# Fitting a nanobody to an exposed hydrophobic sheet

This site poses a problem of mixed chemistry. Its strands carry tryptophan and aliphatic side chains among arginines, and the neighbouring loops add methionine, glycine and more charge. A binder has to cover the greasy surface without burying polar groups that have no partner. The target was a lipocalin/cytosolic fatty-acid binding domain-containing protein from Steinernema, possibly just one domain of it, and the binder was a 112-residue nanobody.

Target sequence: MSTLQLLLLAALFSFAASCDVNVTFVAMTAKPVFFQMKSFDGSLSKLYHFEKNQQEQKLRLTGKNCGMHTTEVSTYKDVDGKKGPLVKHSISILEGSGTITYWVVDDLRALMVARVGVMCALDCGGRG

Starting nanobody: EVQLVESGGGLVQAGGSLRLSCVASGIDFSTSYMAWYRQPPGNERDWVATIAGGRTLYADSVKGRFTVSRDNAKNTLYLQMNSLEPEDTATYYCWDILRKIWGQGTLVTVSS

Predicted complex (target, then binder):
């Protein structure tokens, strides 16, 4: 195989596993809580803050080969308006393109309550 | 131990209706987070609907046609399926989100 053919094959392989995951967090509690998401590329989201019931926060995770790395959700207590101790650390392996919905509930866990078009392993809303 | 048992599946013509049931033992549904998933033949399980805390959430593909509900006195979760389409053919499972327990599934076949 020529050098150009190897470069073309490598480029095609790099495009083979694209991911586009739209994530929505919904407050199902009136308790204040901080949360943060670590994307499969290792980047951290902003530290988000819910202070009242029915607040929403949306994120979009994009990239390639997301199934090779973890995606993580951490929730923290609110101590006088500042990030406090970790409550729950949830780890998932996601792949594909679609939507995920988390509900943040009264014990301050983020539960994956809906997943469409995204394959998931580890801490998921459902598996076969 | 907690067990979930689905029932109500069967063969139905397109445009028809079915009501699925999921009876739980060993838990109190009033405090649970429950979902319906479905697995079309040869495919992965896909989310259908979720119910908890007086709230419901539906997949776009079933909005307006399916209704999830529960009867806490009977410890039973329901899925009312109307205007069924051949694409709704699948094994339907109930899922306890907190306990991560699946039911055994009930097969729904929608003929054209």
């Amino acid at each position: 195989m020529s050098t150009l053919q190897l470069l073309l094959l490598a480029a095609l392989f790099s495009f083979a596993a694209s991911c586009d995951v739209n994530v929505t967090f919904v407050a199902m509690t009136a308790k204040p809580v901080f949360f943060q998401m670590k994307s499969f590329d290792g980047s951290l989201s902003k530290l988000y803050h819910f202070e009242k019931n029915q607040q929403e926060q949306k994120l979009r995770l994009t990239g390639k080969n997301c199934g090779m790395h973890t995606t993580e959700v951490s929730t923290y207590k609110d101590v006088d308006g500042k990030k406090g101790p970790l409550v729950k650390h949830s780890i998932s392996i996601l792949e594909g393109s679609g939507t995920i919905t988390y509900w943040v509930v009264d014990d301050l866990r983020a539960l994956m309550v809906a997943r469409v078009g995204v394959m998931c392993a580890l801490d998921c809303g459902g598996r076969g | 131990e907690v067990q979930l048992v689905e029932s109500g599946g069967g063969l139905v013509q397109a445009g028809g209706s079915l009501r699925l049931s999921c009876v739980a033992s060993g838990i109190d549904f009033s405090t649970s987070y429950m979902a319906w998933y479905r697995q079309p033949p040869g495919n992965e399980r896909d989310w259908v609907a979720t119910i908890a805390g007086g709230r419901t959430l539906y997949a776009d593909s079933v909005k307006g046609r399916f209704t999830v509900s529960r009867d806490n006195a009977k410890n039973t979760l329901y899925l009312q399926m109307n205007s069924l389409e051949p694409e709704d053919t699948a094994t339907y499972y109930c899922w306890d989100i907190l306990r991560k327990i699946w039911g055994q599934g009930t097969l729904v076949t929608v003929s054209s």

All structures and outcomes here were computed, and none was measured in a lab. Numbering is sequential along each chain and follows no antibody scheme. Each candidate changed the best nanobody so far, called the reference, and was compared with it.

## Candidate 1

Changing tyrosine 33 to tryptophan weakened predicted binding. In the reference, this CDR1 tyrosine lay against the target's Trp103, Val105 and Leu111, a hydrophobic patch well suited to an aromatic ring. The candidate could not be placed reliably, so poor fit of the larger ring was only an inference.

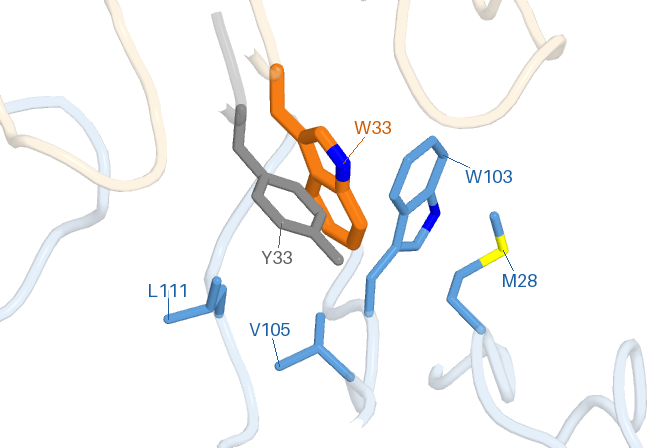
Tyrosine 33 to tryptophan, with the old side chain gray, the new one orange, and target Met28, Trp103, Val105 and Leu111 blue. Here and below, any dashes link polar atoms that lie close in one sampled model; the discussion ignores those that don't recur across predictions.

## Candidate 2

Together, arginine 55 to serine, leucine 57 to lysine and leucine 98 to tyrosine were harmful to modelled binding. The original residues had touched target Met28, Trp103 and Leu111, respectively. No dependable pose emerged. Lost nonpolar packing was plausible, but no single change could be blamed.

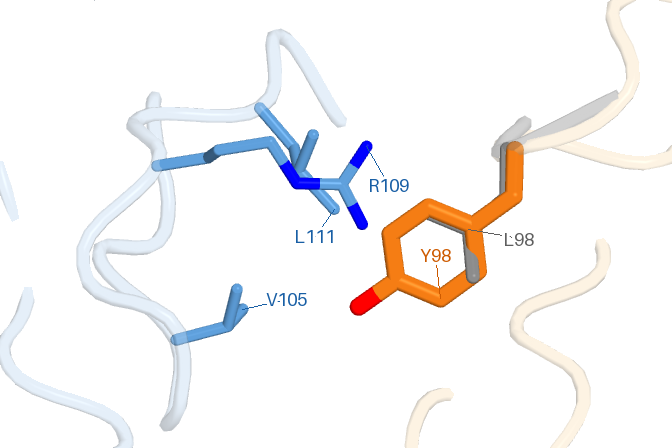
Leucine 98 to tyrosine, overlaid on the earlier pose beside target Val105, Arg109 and Leu111.

## Candidate 3

With tyrosine 33 to phenylalanine, predicted binding went down. The ring that had met target Trp103, Val105 and Leu111 remained, yet the pose became uncertain. That suggested a role for the hydroxyl, although the reference's packing contacts did not explain it.

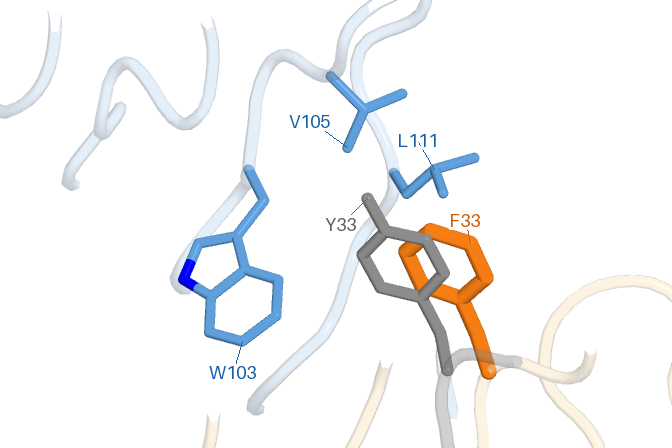
Tyrosine 33 to phenylalanine near target Trp103, Val105 and Leu111.

## Candidate 4

Arginine 55 to tyrosine was computed to be affinity-lowering. This CDR2 arginine had rested against target Met28. Aromatic rings often pair well with methionine, so general chemistry offered no obvious reason for the loss, and there was no trustworthy pose to inspect.

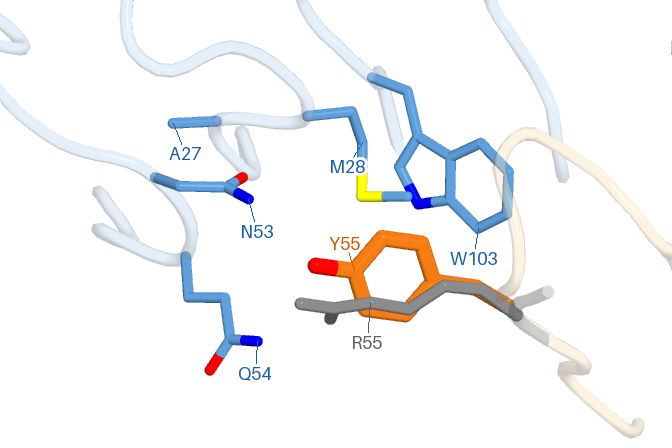
Arginine 55 to tyrosine, overlaid on the earlier pose near target Met28, Gln54 and Trp103.

## Candidate 5

The form combining tyrosine 33 to tryptophan, arginine 55 to serine and leucine 57 to phenylalanine performed worse than the reference in prediction. It enlarged side chains that had bordered target Trp103 and shortened the one on target Met28. Its placement was unresolved. The tryptophan had already been unfavorable alone, but the other changes could also have contributed.

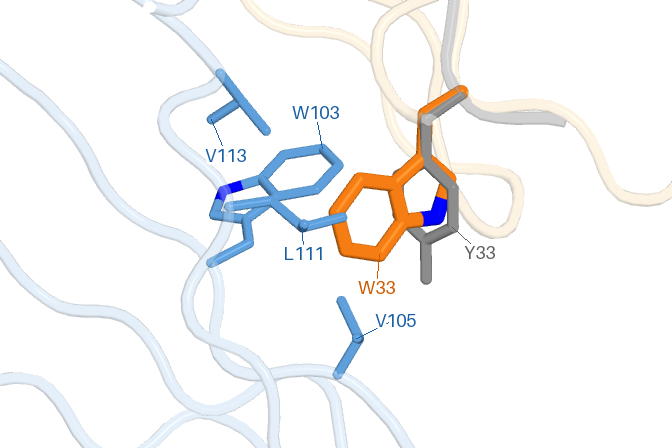
Tyrosine 33 to tryptophan, superimposed on the earlier pose with target Trp103, Val105, Leu111 and Val113.

## Candidate 6

Tyrosine 33 to arginine was predicted to be detrimental to binding. A flexible, charged side chain replaced the ring on target Trp103, Val105 and Leu111, and no convincing complex resulted. Arginine can stack on tryptophan, but the aliphatic neighbours probably offered its charge little compensation for lost water.

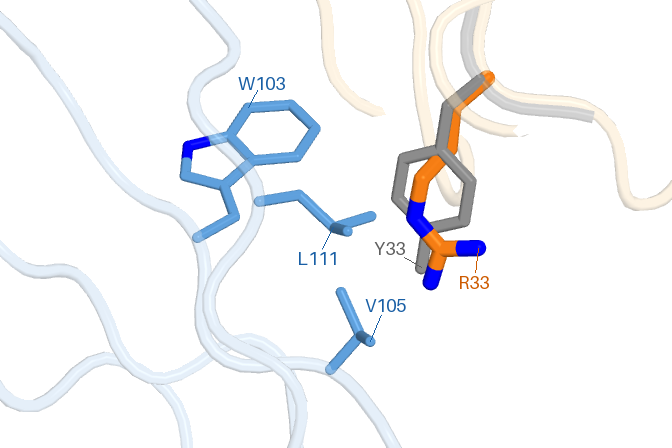
Tyrosine 33 to arginine, laid onto the earlier pose beside target Trp103, Val105 and Leu111.

## Candidate 7

Changing alanine 52 to glycine, arginine 55 to valine and arginine 99 to asparagine greatly improved predicted binding. The binder's Val55 kept the contact with target Met28 and also reached Trp103, suggesting that a compact hydrophobe suited that surface. Binder position 52 only grazed Trp103 before and after, and position 99 had no persistent target contact in either form.

The new packing was the visible difference, but backbone freedom from glycine or reduced positive charge near the target's arginines could also have mattered. All three changes were carried forward as the new reference.

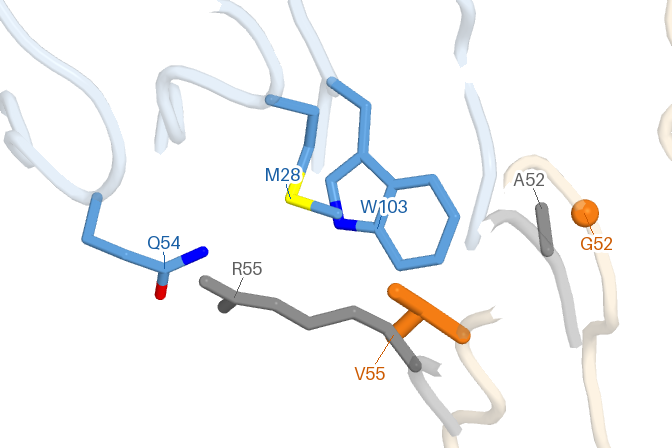
Arginine 55 to valine and alanine 52 to glycine, with target Met28, Gln54 and Trp103.

## Candidate 8

For modelled binding, glycine 52 to serine was very harmful. Glycine had just brushed target Trp103, whereas serine packed against it. More contact is not necessarily better contact: the serine may have pressed a polar group against the ring or disturbed a loop shape that glycine allowed.

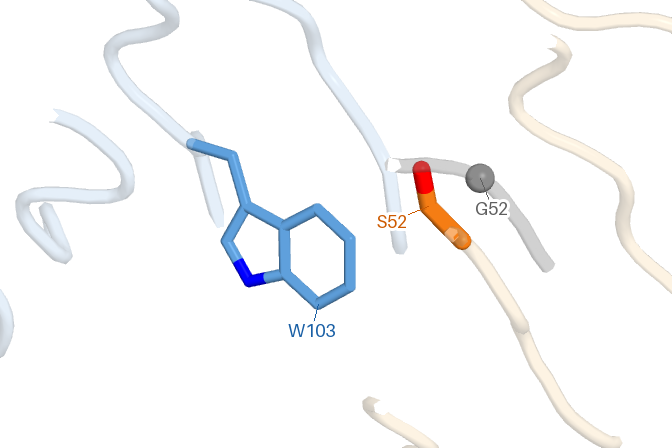
Glycine 52 to serine beside target Trp103.

## Candidate 9

With threonine 50 to tryptophan, expected binding fell sharply. The reference's Thr50 both touched target Val113 and hydrogen-bonded to its backbone, a job suited to a small side chain with methyl and hydroxyl groups. The candidate had no reliable pose. Tryptophan probably sacrificed that bond and crowded the strand.

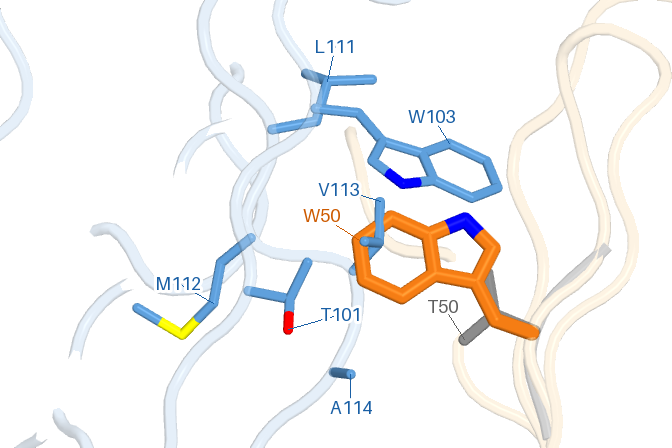
Threonine 50 to tryptophan, overlaid on the earlier pose near target Trp103, Met112, Val113 and Ala114.

## Candidate 10

Valine 55 to phenylalanine was computed to be affinity-enhancing. Like valine, the ring contacted target Met28 and Trp103, presumably covering the thioether and indole more fully. Elsewhere, the binder's Tyr37 gained packing against target Arg115. This candidate became the reference.

Aromaticity alone could not be the explanation, since tyrosine had fared poorly here. Its hydroxyl may have been unwelcome, but it had also been tried before binder positions 52 and 99 changed.

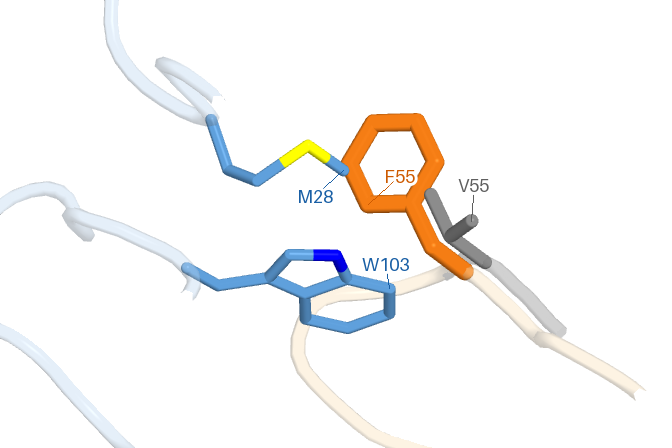
Valine 55 to phenylalanine with target Met28 and Trp103.

## Candidate 11

The form with phenylalanine 55 to leucine, leucine 57 to serine and leucine 98 to phenylalanine performed far worse than the reference in prediction. It reduced the nonpolar bulk that had covered target Met28 and Trp103 and added bulk where the binder had met target Leu111. Without a credible pose or separate tests, those effects could not be disentangled.

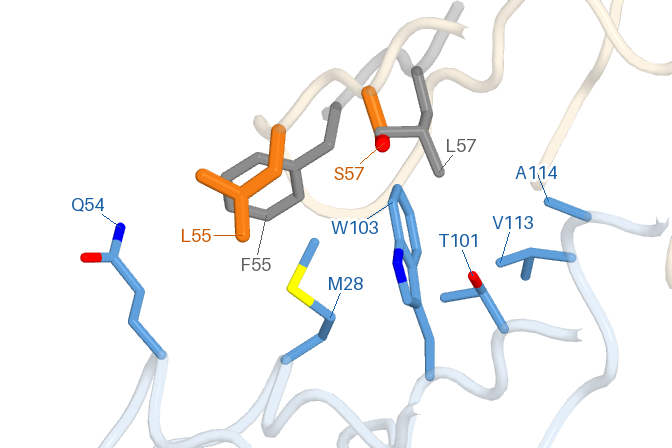
Phenylalanine 55 to leucine and leucine 57 to serine, near target Met28, Trp103 and Val113.

## Candidate 12

Applied together, threonine 50 to alanine, leucine 57 to isoleucine and tryptophan 95 to tyrosine were predicted to be strongly detrimental. Alanine lacked the hydroxyl that had bonded to the backbone of target Val113. The other changes reshaped side chains that had lain on target Trp103 and on the loop at Cys124 and Gly125. The new arrangement was uncertain, and any of these could have mattered.

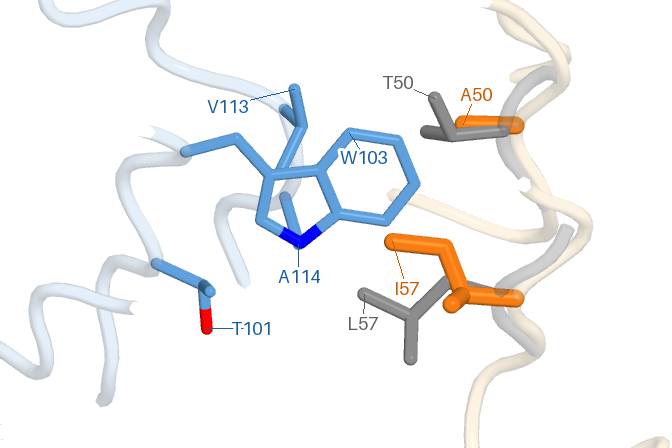
Leucine 57 to isoleucine and threonine 50 to alanine, superimposed on the earlier pose with target Trp103, Val113 and Ala114.

## Candidate 13

Changing leucine 57 to valine, tryptophan 95 to alanine and isoleucine 97 to valine greatly weakened predicted binding. In the reference, Leu57 met target Trp103, Trp95 covered target Cys124 and Gly125, and Ile97 met target Val113. Every replacement was smaller, so underpacking was a reasonable guess, though no firm pose supported it.

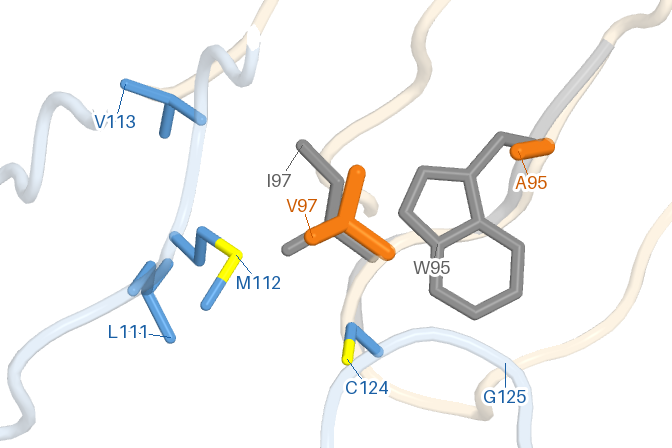
Isoleucine 97 to valine and tryptophan 95 to alanine, laid onto the earlier pose near target Val113, Cys124 and Gly125.

## Candidate 14

For modelled binding, leucine 98 to alanine was beneficial. The CDR3 leucine had packed against target Leu111, whereas alanine only skimmed Leu111 and Arg109. The binder's Trp47 also lost its packing and backbone hydrogen bond with target Arg115. These losses did not explain the gain, although a smaller residue might have let CDR3 settle more comfortably. Ala98 was kept in the new reference.

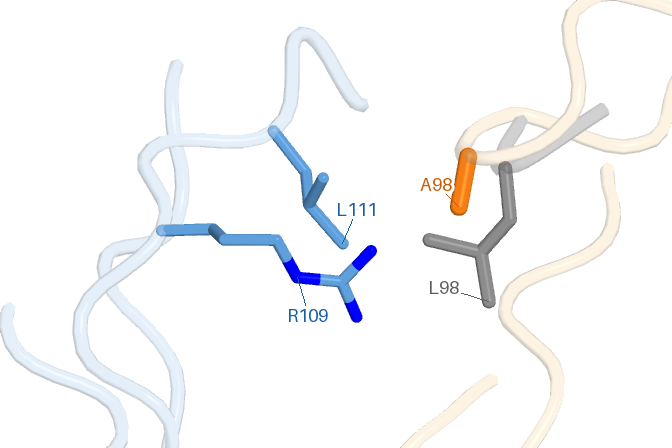
Leucine 98 to alanine beside target Arg109 and Leu111.

## Candidate 15

With glycine 52 to phenylalanine, predicted binding dropped steeply. Glycine had made only glancing contact with target Trp103, and the candidate could not be positioned with confidence. Taken with the serine result, this suggested that the position had little tolerance for added bulk, whether polar or nonpolar.

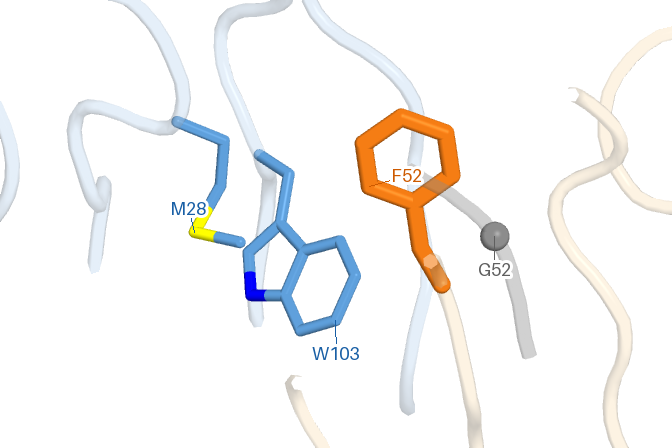
Glycine 52 to phenylalanine near target Met28 and Trp103.

## Candidate 16

The combination of threonine 50 to phenylalanine, phenylalanine 55 to aspartate and isoleucine 97 to arginine was computed to be strongly affinity-lowering. It removed the hydroxyl bonded to the backbone of target Val113. It also put charges where hydrophobes had covered target Met28, Trp103, Leu111 and Val113. Each was a plausible liability, but the pose was unresolved and none was isolated.

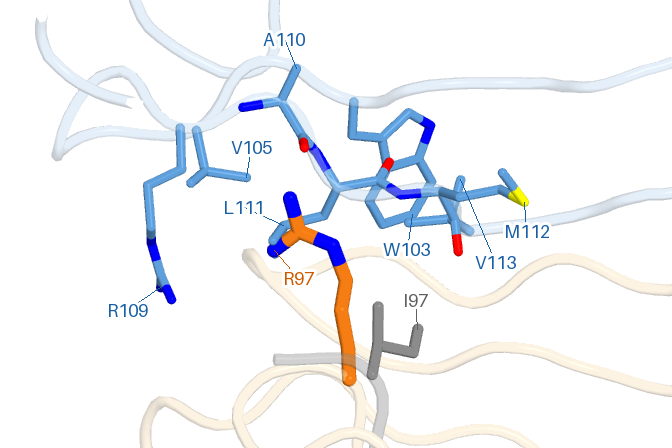
Isoleucine 97 to arginine, overlaid on the earlier pose near target Arg109, Leu111 and Val113.

## Candidate 17

The tyrosine 33 to valine form performed far worse than the reference in prediction. Valine was hydrophobic but probably too short to span target Trp103, Val105 and Leu111 as tyrosine had. Its own contacts could not be assigned reliably.

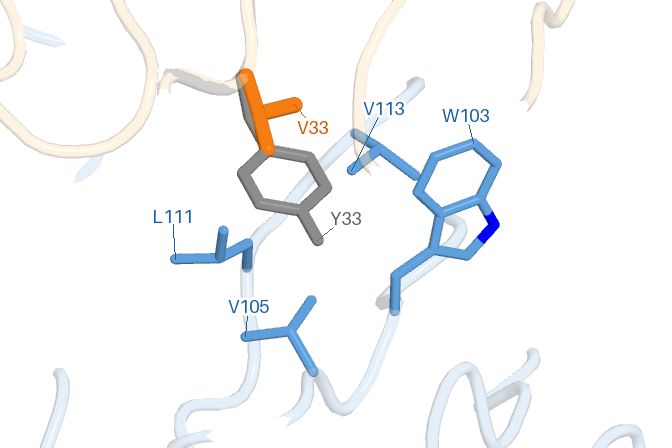
Tyrosine 33 to valine, superimposed on the earlier pose with target Trp103, Val105 and Leu111.

## Candidate 18

Tyrosine 33 to lysine, phenylalanine 55 to leucine and leucine 57 to tryptophan were together predicted to be highly detrimental. Each original side chain had touched target Trp103, and no dependable complex emerged after their replacement. Adding charge while redistributing bulk probably disrupted the fit around that ring.

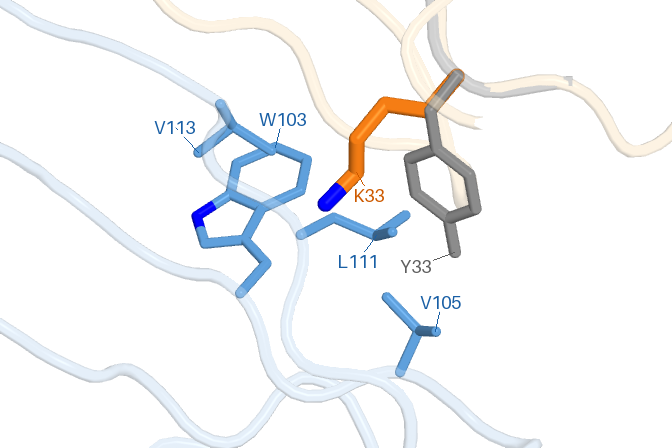
Tyrosine 33 to lysine, laid onto the earlier pose beside target Trp103, Val105 and Leu111.

## The resulting design and what the target wants

Candidate 14 was the overall best, with predicted binding far better than the start and a confidently modelled interface. It carried alanine 52 to glycine, arginine 55 to phenylalanine, leucine 98 to alanine and arginine 99 to asparagine.

Final nanobody: EVQLVESGGGLVQAGGSLRLSCVASGIDFSTSYMAWYRQPPGNERDWVATIGGGFTLYADSVKGRFTVSRDNAKNTLYLQMNSLEPEDTATYYCWDIANKIWGQGTLVTVSS

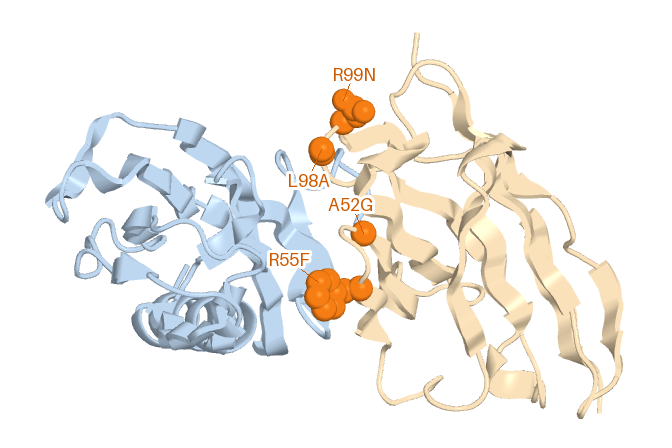
The whole final complex, with the target pale blue, the binder pale orange and side chains that differ from the start as orange spheres.

The predictions favored a closely fitted, largely nonpolar surface around target Trp103. The binder's Tyr33 extended that surface to target Val105 and Leu111, its Phe55 extended it to target Met28, and its Leu57 added aliphatic packing. Tyr33 outperformed every replacement tried, including other aromatics. Small residues were preferred at binder positions 52 and 98, with glycine and alanine, respectively, in the best design.

Along the strand, the favored binder used Thr50 and Trp47 to hydrogen-bond to the backbone of target Val113, with Ile97 covering target Leu111 and Val113. Its Trp95 and Trp102 lay on the target loop around Gly125, its Lys100 formed a salt bridge with target Asp123, and its Glu44 touched target Met119. Of these binder residues only Thr50 was changed alone, so support for the others was mainly structural. The binder's Arg45 remained near target Arg127, a possible repulsion that went untested.

The predictions argued against replacing the binder's Tyr33 or adding bulk at its positions 50 and 52. Less directly, because the changes came in groups, they also disfavored charge at binder positions 55, 57 and 97, and trimming Leu57, Trp95 and Ile97 together.